Designing a minibinder against L-ectoine synthase

The binder covers a surface of bacterial L-ectoine synthase made mostly of loops. It includes a stretch rich in proline and valine, a short run of mainly charged residues, and a segment near the C-terminus where acidic and aromatic side chains mingle.

Target sequence: MSASEKRYAVADFAEIVPVPCPCGMSRRAFLAESEGRASFHVVEIRKDARKHYHRSHMEIYYVLEGAGTLEADNETIPLSPGKSVLIKEFCRHRAVGNLKIVNVSIPSFDPEDEWFD

Starting sequence of the helical minibinder: LERLRRRARGFEEDARMYAEWILDVLELAESERAFRYLAIEMPFAEALIRKYFRILDEIEGSVDREVVRELRRELRSLERRVRAYRREEERRRR

A model of the two together, with the target as the first chain:
């Protein structure tokens, strides 16, 4: 697909190749098209990933399906469809359960910006 | 890759999870369609591979070093494929 001069971008997530992540599978869009300003992820959580934090981006979760919890610093937050959470830089977090979520990274996701205690 | 996955099953939980993650991506890249997506549509593919090398460095002392060495070999091969493909795409785009 050639580069576009359009002032919008479209992603059909049914057509996106899922890529394995520590938590399960992730489909990602808009990394290049936003010029690094944000990336939009649909994540299927199937594994209990290690609690982690980011130094240079925030994340917004929106729960599409399933149930579980989000460990955020020293708190445990119930997750169910319609729940949304803003996770700021340095917040230690870990999603637990069988969940499908939207995860928006601001700015765009950088896999090297993942840190552990 | 199947042999490496079997050998990684014996790793302690955190190391196993990371080895399985790396193996999942290596297996994904065996498909031409998925590889092209990884190399082009994921502009952070090289950064992801660098993260994998760091993970292998972190777990090397606590797991079977032969498995780590083989995973590094596979990752270097993937890294070369990604770089070559991106260079080819850049030439075509010009």
């Amino acid at each position: 697909m050639s580069a576009s001069e359009k002032r919008y971008a479209v992603a059909d997530f049914a057509e996106i190749v899922p890529v394995p992540c520590p938590c399960g599978m992730s489909r990602r869009a808009f990394l290049a098209e936003s010029e690094g300003r944000a990336s939009f992820h649909v994540v299927e959580i199937r594994k209990d990933a290690r609690k982690h934090y980011h130094r240079s981006h925030m994340e917004i979760y929106y729960v599409l399906e399933g149930a579980g919890t989000l460990e955020a610093d020293n708190e445990t937050i119930p997750l169910s469809p319609g729940k949304s959470v803003l996770i700021k830089e340095f917040c230690r977090h870990r999603a637990v359960g069988n969940l499908k979520i939207v995860n928006v990274s601001i700015p765009s996701f950088d896999p090297e910006d993942e840190w552990f205690d | 890759l199947e042999r490496l996955r079997r050998r990684a099953r014996g790793f302690e939980e955190d190391a196993r999870m990371y080895a399985e993650w790396i193996l999942d991506v290596l297996e994904l890249a065996e498909s031409e369609r998925a590889f092209r997506y990884l190399a082009i549509e994921m502009p952070f593919a090289e950064a992801l591979i660098r993260k994998y090398f760091r993970i292998l460095d972190e777990i090397e002392g606590s797991v079977d070093r032969e498995v780590v060495r083989e995973l590094r070999r596979e990752l270097r091969s993937l890294e070369r494929r990604v770089r070559a493909y991106r260079r080819e795409e850049e030439r075509r785009r010009r």

Each step makes one change to the best design so far and is compared with that design. Every structure, gain, loss and tie described here is computed, not measured.

Would the E58D variant outcompete the starting design for the target? Plausibly not; the two are predicted to be evenly matched. Binder Glu58, in helix 4, has no lasting contact with the target, and the shorter aspartate keeps the charge without finding a partner. Binder Pro43 slips off target Leu31 at no apparent cost, and the starting design stays.

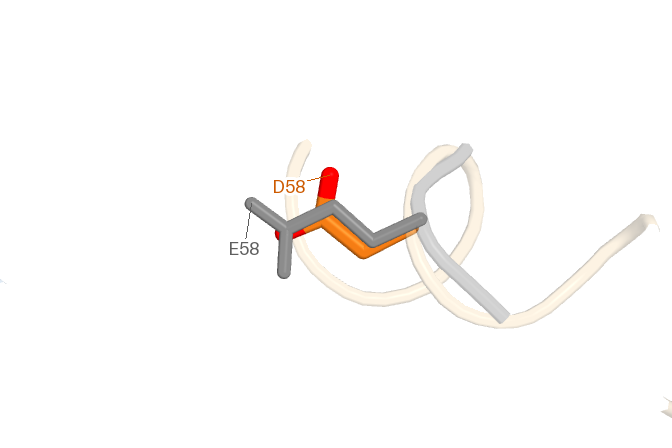
E58D, with the old side chain gray and the new one orange; target residues are blue in close-ups, but none is near enough to appear here. In every panel, a dashed line is a polar contact in that particular model; the discussion ignores those that don't recur across predictions.

Is the R50V version a better binder than the best design so far? No, it is predicted to be a poorer one. Binder Arg50, in helix 4, lies against target Glu112 and forms a salt bridge with it. Valine is short and uncharged and only grazes that glutamate, while binder Ala47 also loses touch with Glu112 and Pro43 with target Leu31. The missing charge pair is a likely cause.

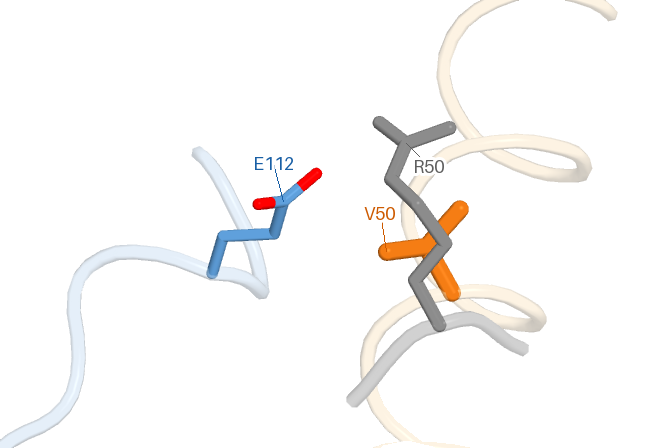
R50V beside target Glu112.

Is R50M better, worse or the same for binding the target? Worse, by prediction. Methionine is longer than valine and suits a helix better, yet it too hardly reaches target Glu112 and cannot form the salt bridge. No other contact is lost, which strengthens the inference that arginine's charged tip matters here.

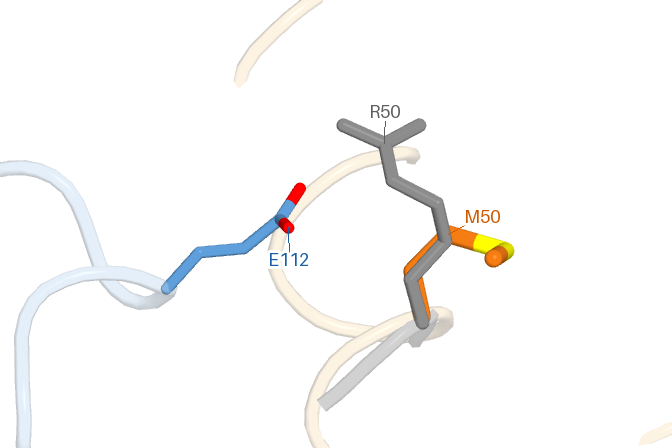
R50M beside target Glu112.

Does the M17L variant lose or gain affinity? The prediction is neither gain nor loss. Binder Met17, in helix 2, brushes target Pro22, Asp48, Ala49 and Arg50, whereas leucine settles against target Lys47. Binder Tyr18 picks up target Arg50, and Leu38 picks up target Val19. One nonpolar side chain seems to serve about as well as the other, so Met17 stays.

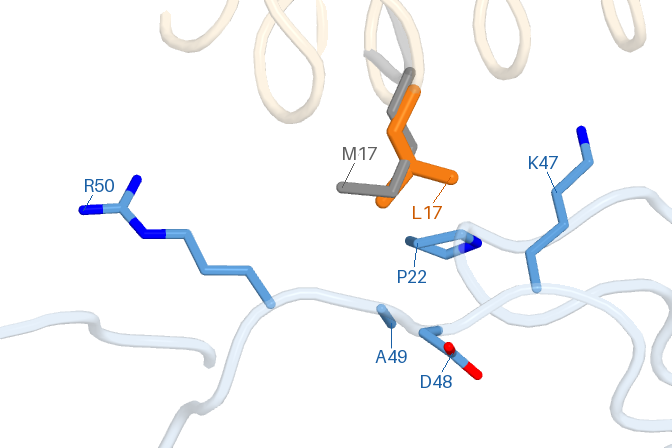
M17L among target Pro22, Lys47, Asp48, Ala49 and Arg50.

Suppose K51W were introduced. What would happen to binding? Little difference is expected. Binder Lys51, in helix 4, rests on target Pro111, hydrogen-bonds to its backbone and forms a salt bridge with target Glu114. Tryptophan gives up those polar links but spreads over target Pro111, Glu112, Glu114 and Phe116, and binder Asp14 gains a salt bridge to target Arg50. The new contacts may roughly repay the lost ones, and the change is not kept.

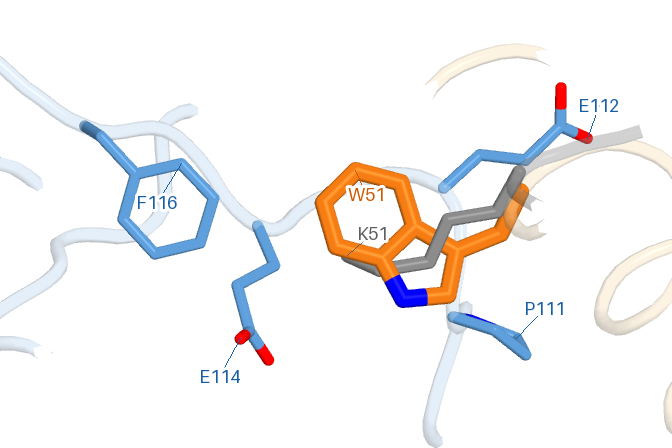
K51W with target Pro111, Glu112, Glu114 and Phe116.

Would K51E outcompete the best design so far? No, it is predicted to lose by a wide margin. The variant cannot be placed reliably on the target, so its contacts are unknown. Glutamate would put a negative charge where lysine pairs with target Glu114, close to Glu112. Since neutral tryptophan is tolerated, repulsion is a better explanation than the loss of the salt bridge alone.

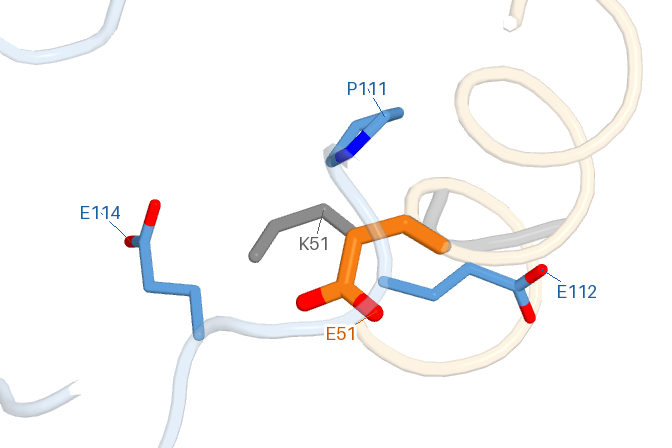
K51E laid onto the earlier design's pose, with target Pro111, Glu112 and Glu114.

Does R50D make a better binder? No, a poorer one is predicted. Aspartate replaces the binder arginine that pairs with target Glu112, and the modelled complex is too uncertain to read. Like charges may repel, but valine and methionine also fall short here, so the common thread appears to be the loss of a long, positive side chain. Binder Arg50 stays.

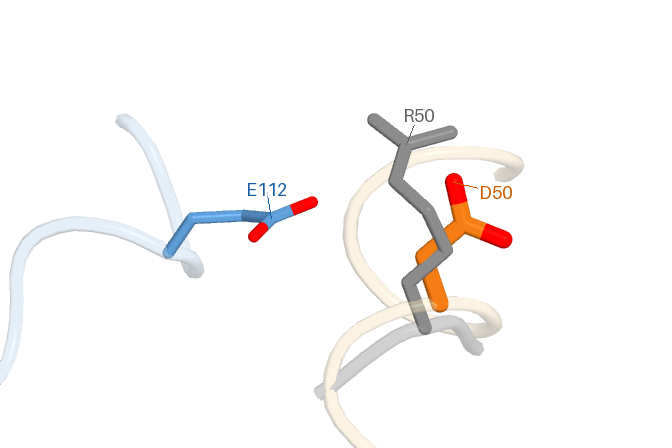
R50D with target Glu112.

For binding the target, is R33H better, worse or the same? The same, as computed. Binder Arg33, in helix 3, only skims target Glu15, and histidine similarly skims target Val17. Binder Met42 and Pro43 lose their contacts with target Val19 and Leu31 without a clear penalty. Neither side chain seems to contribute much at this edge of the site, and arginine is retained.

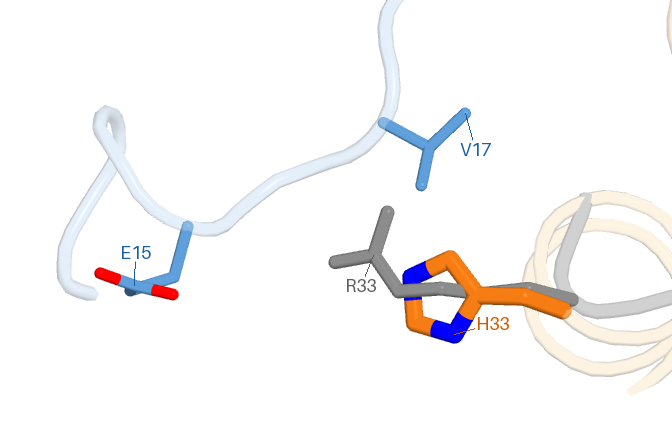
R33H near target Glu15 and Val17.

Does P43D gain or lose affinity relative to the best design so far? It loses predicted affinity. Binder Pro43, in the loop before helix 4, touches target Leu31, while aspartate finds no steady partner. Binder Glu13 and Asp14 gain salt bridges to target Arg50, but Met42 leaves target Val19, binder Arg50 loses its bridge to target Glu112, and Lys51 loses its hydrogen bond to target Pro111. Other variants shed the Leu31 contact harmlessly, so proline may matter more for shaping the loop and positioning helix 4.

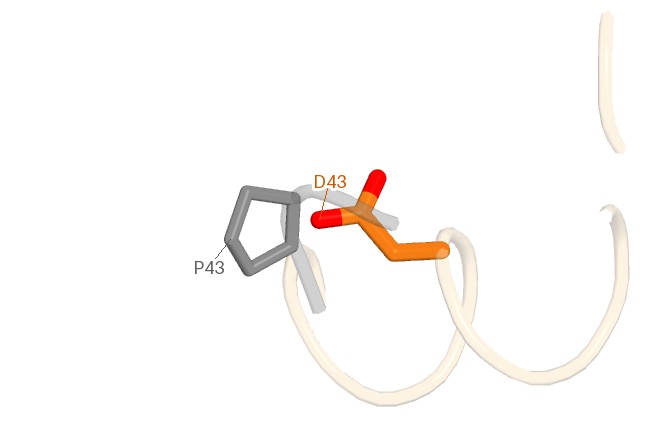
P43D, with the old binder laid onto the new pose and no target residue near enough to draw.

What would happen to binding if R54V were introduced? Probably very little, according to the prediction. Binder Arg54, in helix 4, forms a salt bridge with target Glu112, and valine makes no lasting contact; elsewhere, binder Leu38 meets target Val19. This bridge appears more dispensable than the one from binder Arg50, which also lies against the glutamate. With no gain, Arg54 stays.

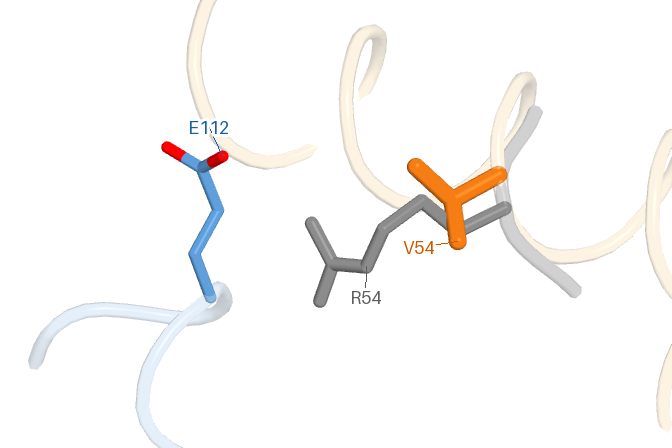
R54V with target Glu112.

Would the F53R variant outcompete the best design so far? No, it is expected to lose heavily. Binder Phe53, in helix 4, has no steady contact with the target, and the variant yields no trustworthy placement, so contacts do not explain the result. The ring may support the binder's own fold in a way that charged arginine cannot.

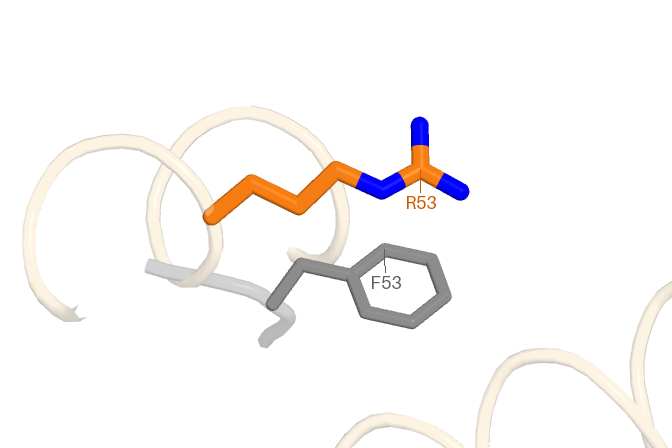
F53R, with no target residue close enough to show.

Is the Y52M version a better binder? Yes, it is predicted to be far better, and it becomes the best design so far. Neither tyrosine nor methionine at this helix 4 position holds a contact with the target. Elsewhere, binder Met17 and Tyr18 close onto target Pro22, and Tyr18 onto target Arg50, while binder Asp24 loses its bridge to target Lys47 and Pro43 leaves target Leu31. These shifts hardly explain so large a gain. Flexible methionine may let the binder's helices settle together differently, presenting helix 2 more favorably.

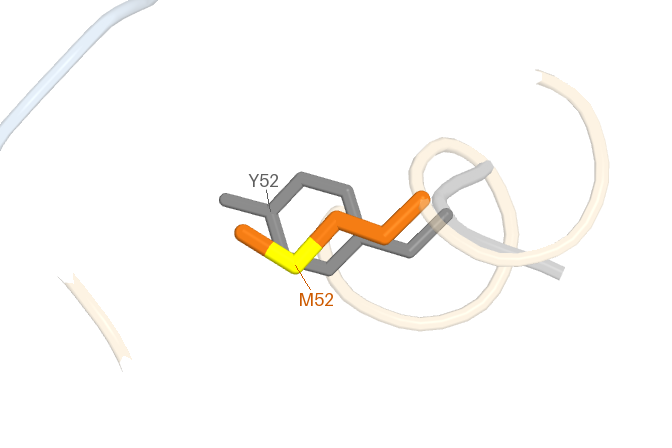
Y52M, with no target residue within drawing range.

Is W21Y better, worse or the same for binding? Far worse, by prediction. Binder Trp21, in helix 2, lies across target Pro20, Cys21 and Pro22 and hydrogen-bonds to the backbone of Pro20. Tyrosine touches the same residues but lacks that bond, and binder Met17 shifts from target Pro22 to Ala49. Polar links are both gained and lost elsewhere. The indole probably supplies a broad face and a well-placed donor that tyrosine cannot match, so Trp21 stays.

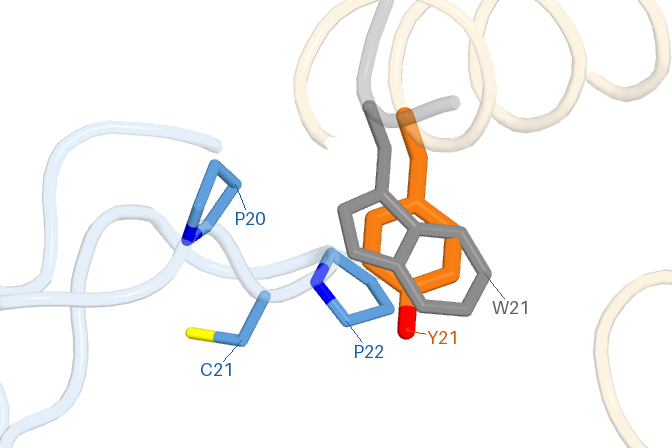
W21Y against target Pro20, Cys21 and Pro22.

Does the L28W variant lose or gain affinity? It gains predicted affinity and is carried forward alongside Y52M. Binder Leu28, in helix 2, touches target Val19. Tryptophan extends over target Val17, Val19 and Pro20 and hydrogen-bonds to the backbone of Pro18. Among other shifts, binder Asp14 replaces Glu58 as the salt-bridge partner of target Arg50. The gain plausibly comes from the chemistry seen at binder Trp21: a large ring covers a nonpolar loop while its NH reaches an exposed backbone carbonyl.

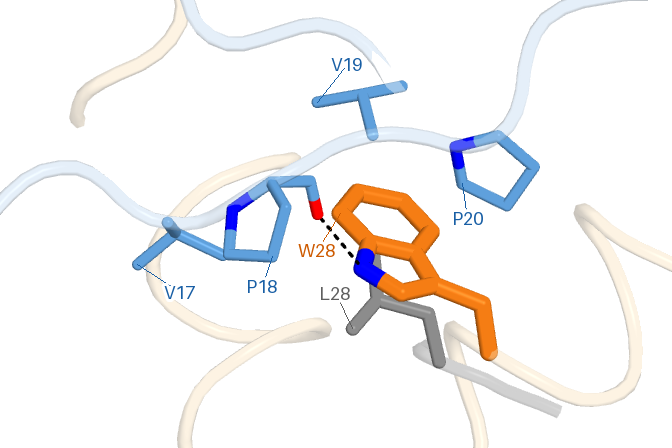
L28W along target Val17, Pro18, Val19 and Pro20.

Suppose Y18S were introduced. How would binding respond? It is expected to improve, and the change is kept. In the current design, binder Tyr18 of helix 2 hydrogen-bonds to target Glu114 and leans on Phe116. Serine bonds to target Arg50 instead. Binder Ile55 now meets target Phe116, and Glu58 regains its bridge to target Arg50, although binder Met17, Trp21 and Trp28 each lose some contact with the proline-rich loop. Removing the bulky ring may give helix 4 room to approach the target.

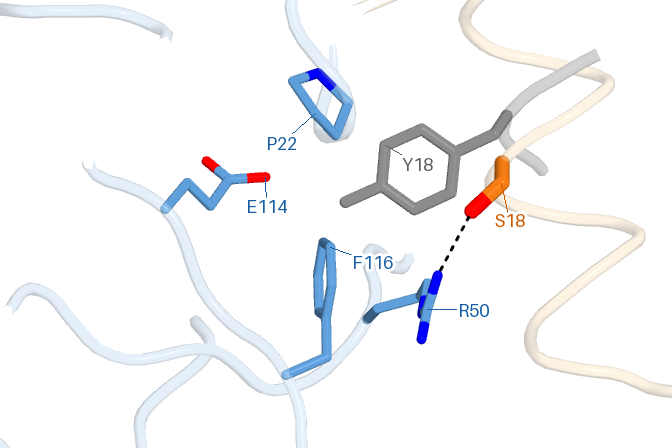
Y18S with target Pro22, Arg50, Glu114 and Phe116.

Would V25W outcompete the best design so far? No, it is predicted to lose. Binder Val25, in helix 2, only grazes target Pro20, and tryptophan presses against it. Binder Tyr37 gains a hydrogen bond to target Arg28, and Leu48 and Lys51 gain contacts with target Pro111, but Asp24 comes off target Pro20 and Met42 off target Val19. Another large ring between binder Trp21 and Trp28 may crowd its neighbors, and valine stays.

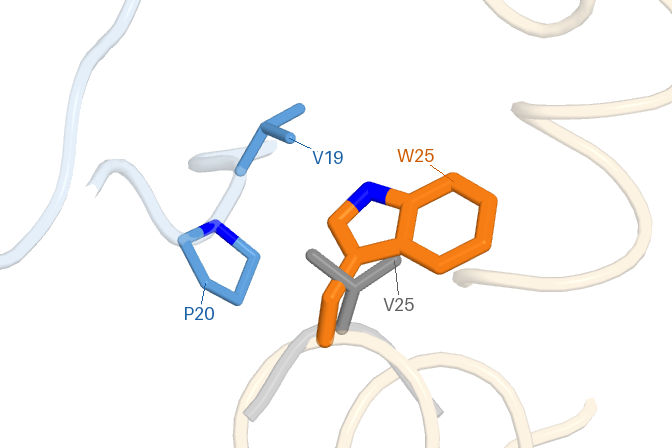
V25W next to target Val19 and Pro20.

Is the E58A version a better binder? No, the two are predicted to be on par. Binder Glu58 now forms a salt bridge with target Arg50. Alanine removes it, and binder Ile55 also parts from target Phe116. Neither contact appears essential, which cautions against crediting them with the gain from Y18S. Glu58 is retained.

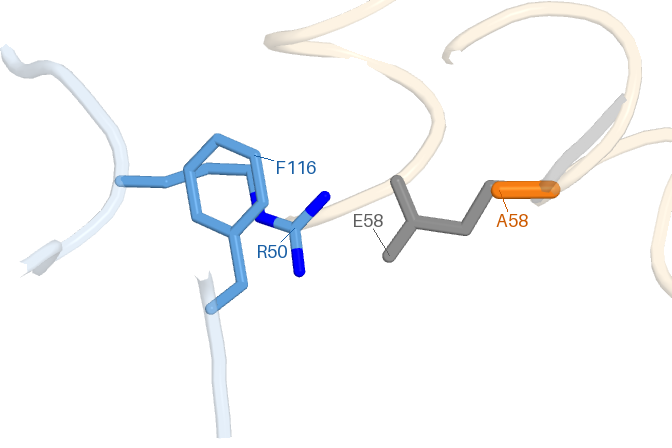
E58A with target Arg50 and Phe116.

Is E58D, made in this newer design, better, worse or the same for binding? The same, as modelled. Aspartate preserves the salt bridge to target Arg50 despite its shorter reach. Together with the alanine result, this suggests a tolerant position where the bridge adds little, and the change is not adopted.

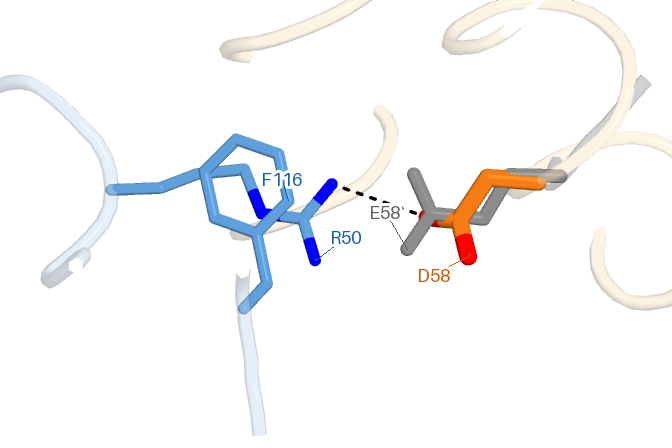
E58D with target Arg50 and Phe116.

The best design overall carries Y52M, L28W and Y18S. It is predicted to bind far better than the starting design, and its interface is modelled with confidence.

Final sequence: LERLRRRARGFEEDARMSAEWILDVLEWAESERAFRYLAIEMPFAEALIRKMFRILDEIEGSVDREVVRELRRELRSLERRVRAYRREEERRRR

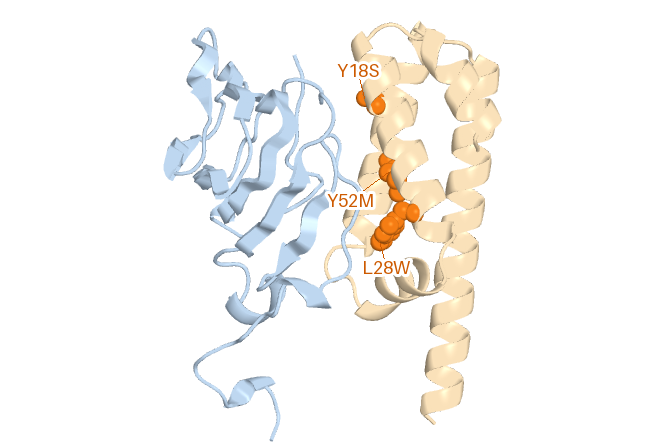
The whole final complex, with the target pale blue, the binder pale orange and the side chains changed by Y18S, L28W and Y52M as orange spheres.

On the target's loop from Val17 to Pro22, the predictions favor tryptophans at binder positions 21 and 28, each combining nonpolar cover with a backbone hydrogen bond. Binder Tyr37 and Met42 add contact with the same loop. Facing the target's acidic segment, they favor arginine at binder position 50 for Glu112, and lysine or tryptophan at 51 for Pro111 and Glu114, with binder Phe44 resting nearby on target Phe109 and Pro111. Near target Arg50, small, polar serine is preferred to tyrosine at binder position 18.

The predictions also favor binder Met52, Phe53 and Pro43, probably for the shape they give the binder, while positions 17, 33, 54 and 58 tolerate the replacements tried. They argue against tyrosine at 21, a bulky ring at 25, arginine at 53, losing the positive side chain at 50, and acidic residues at 43 or 51.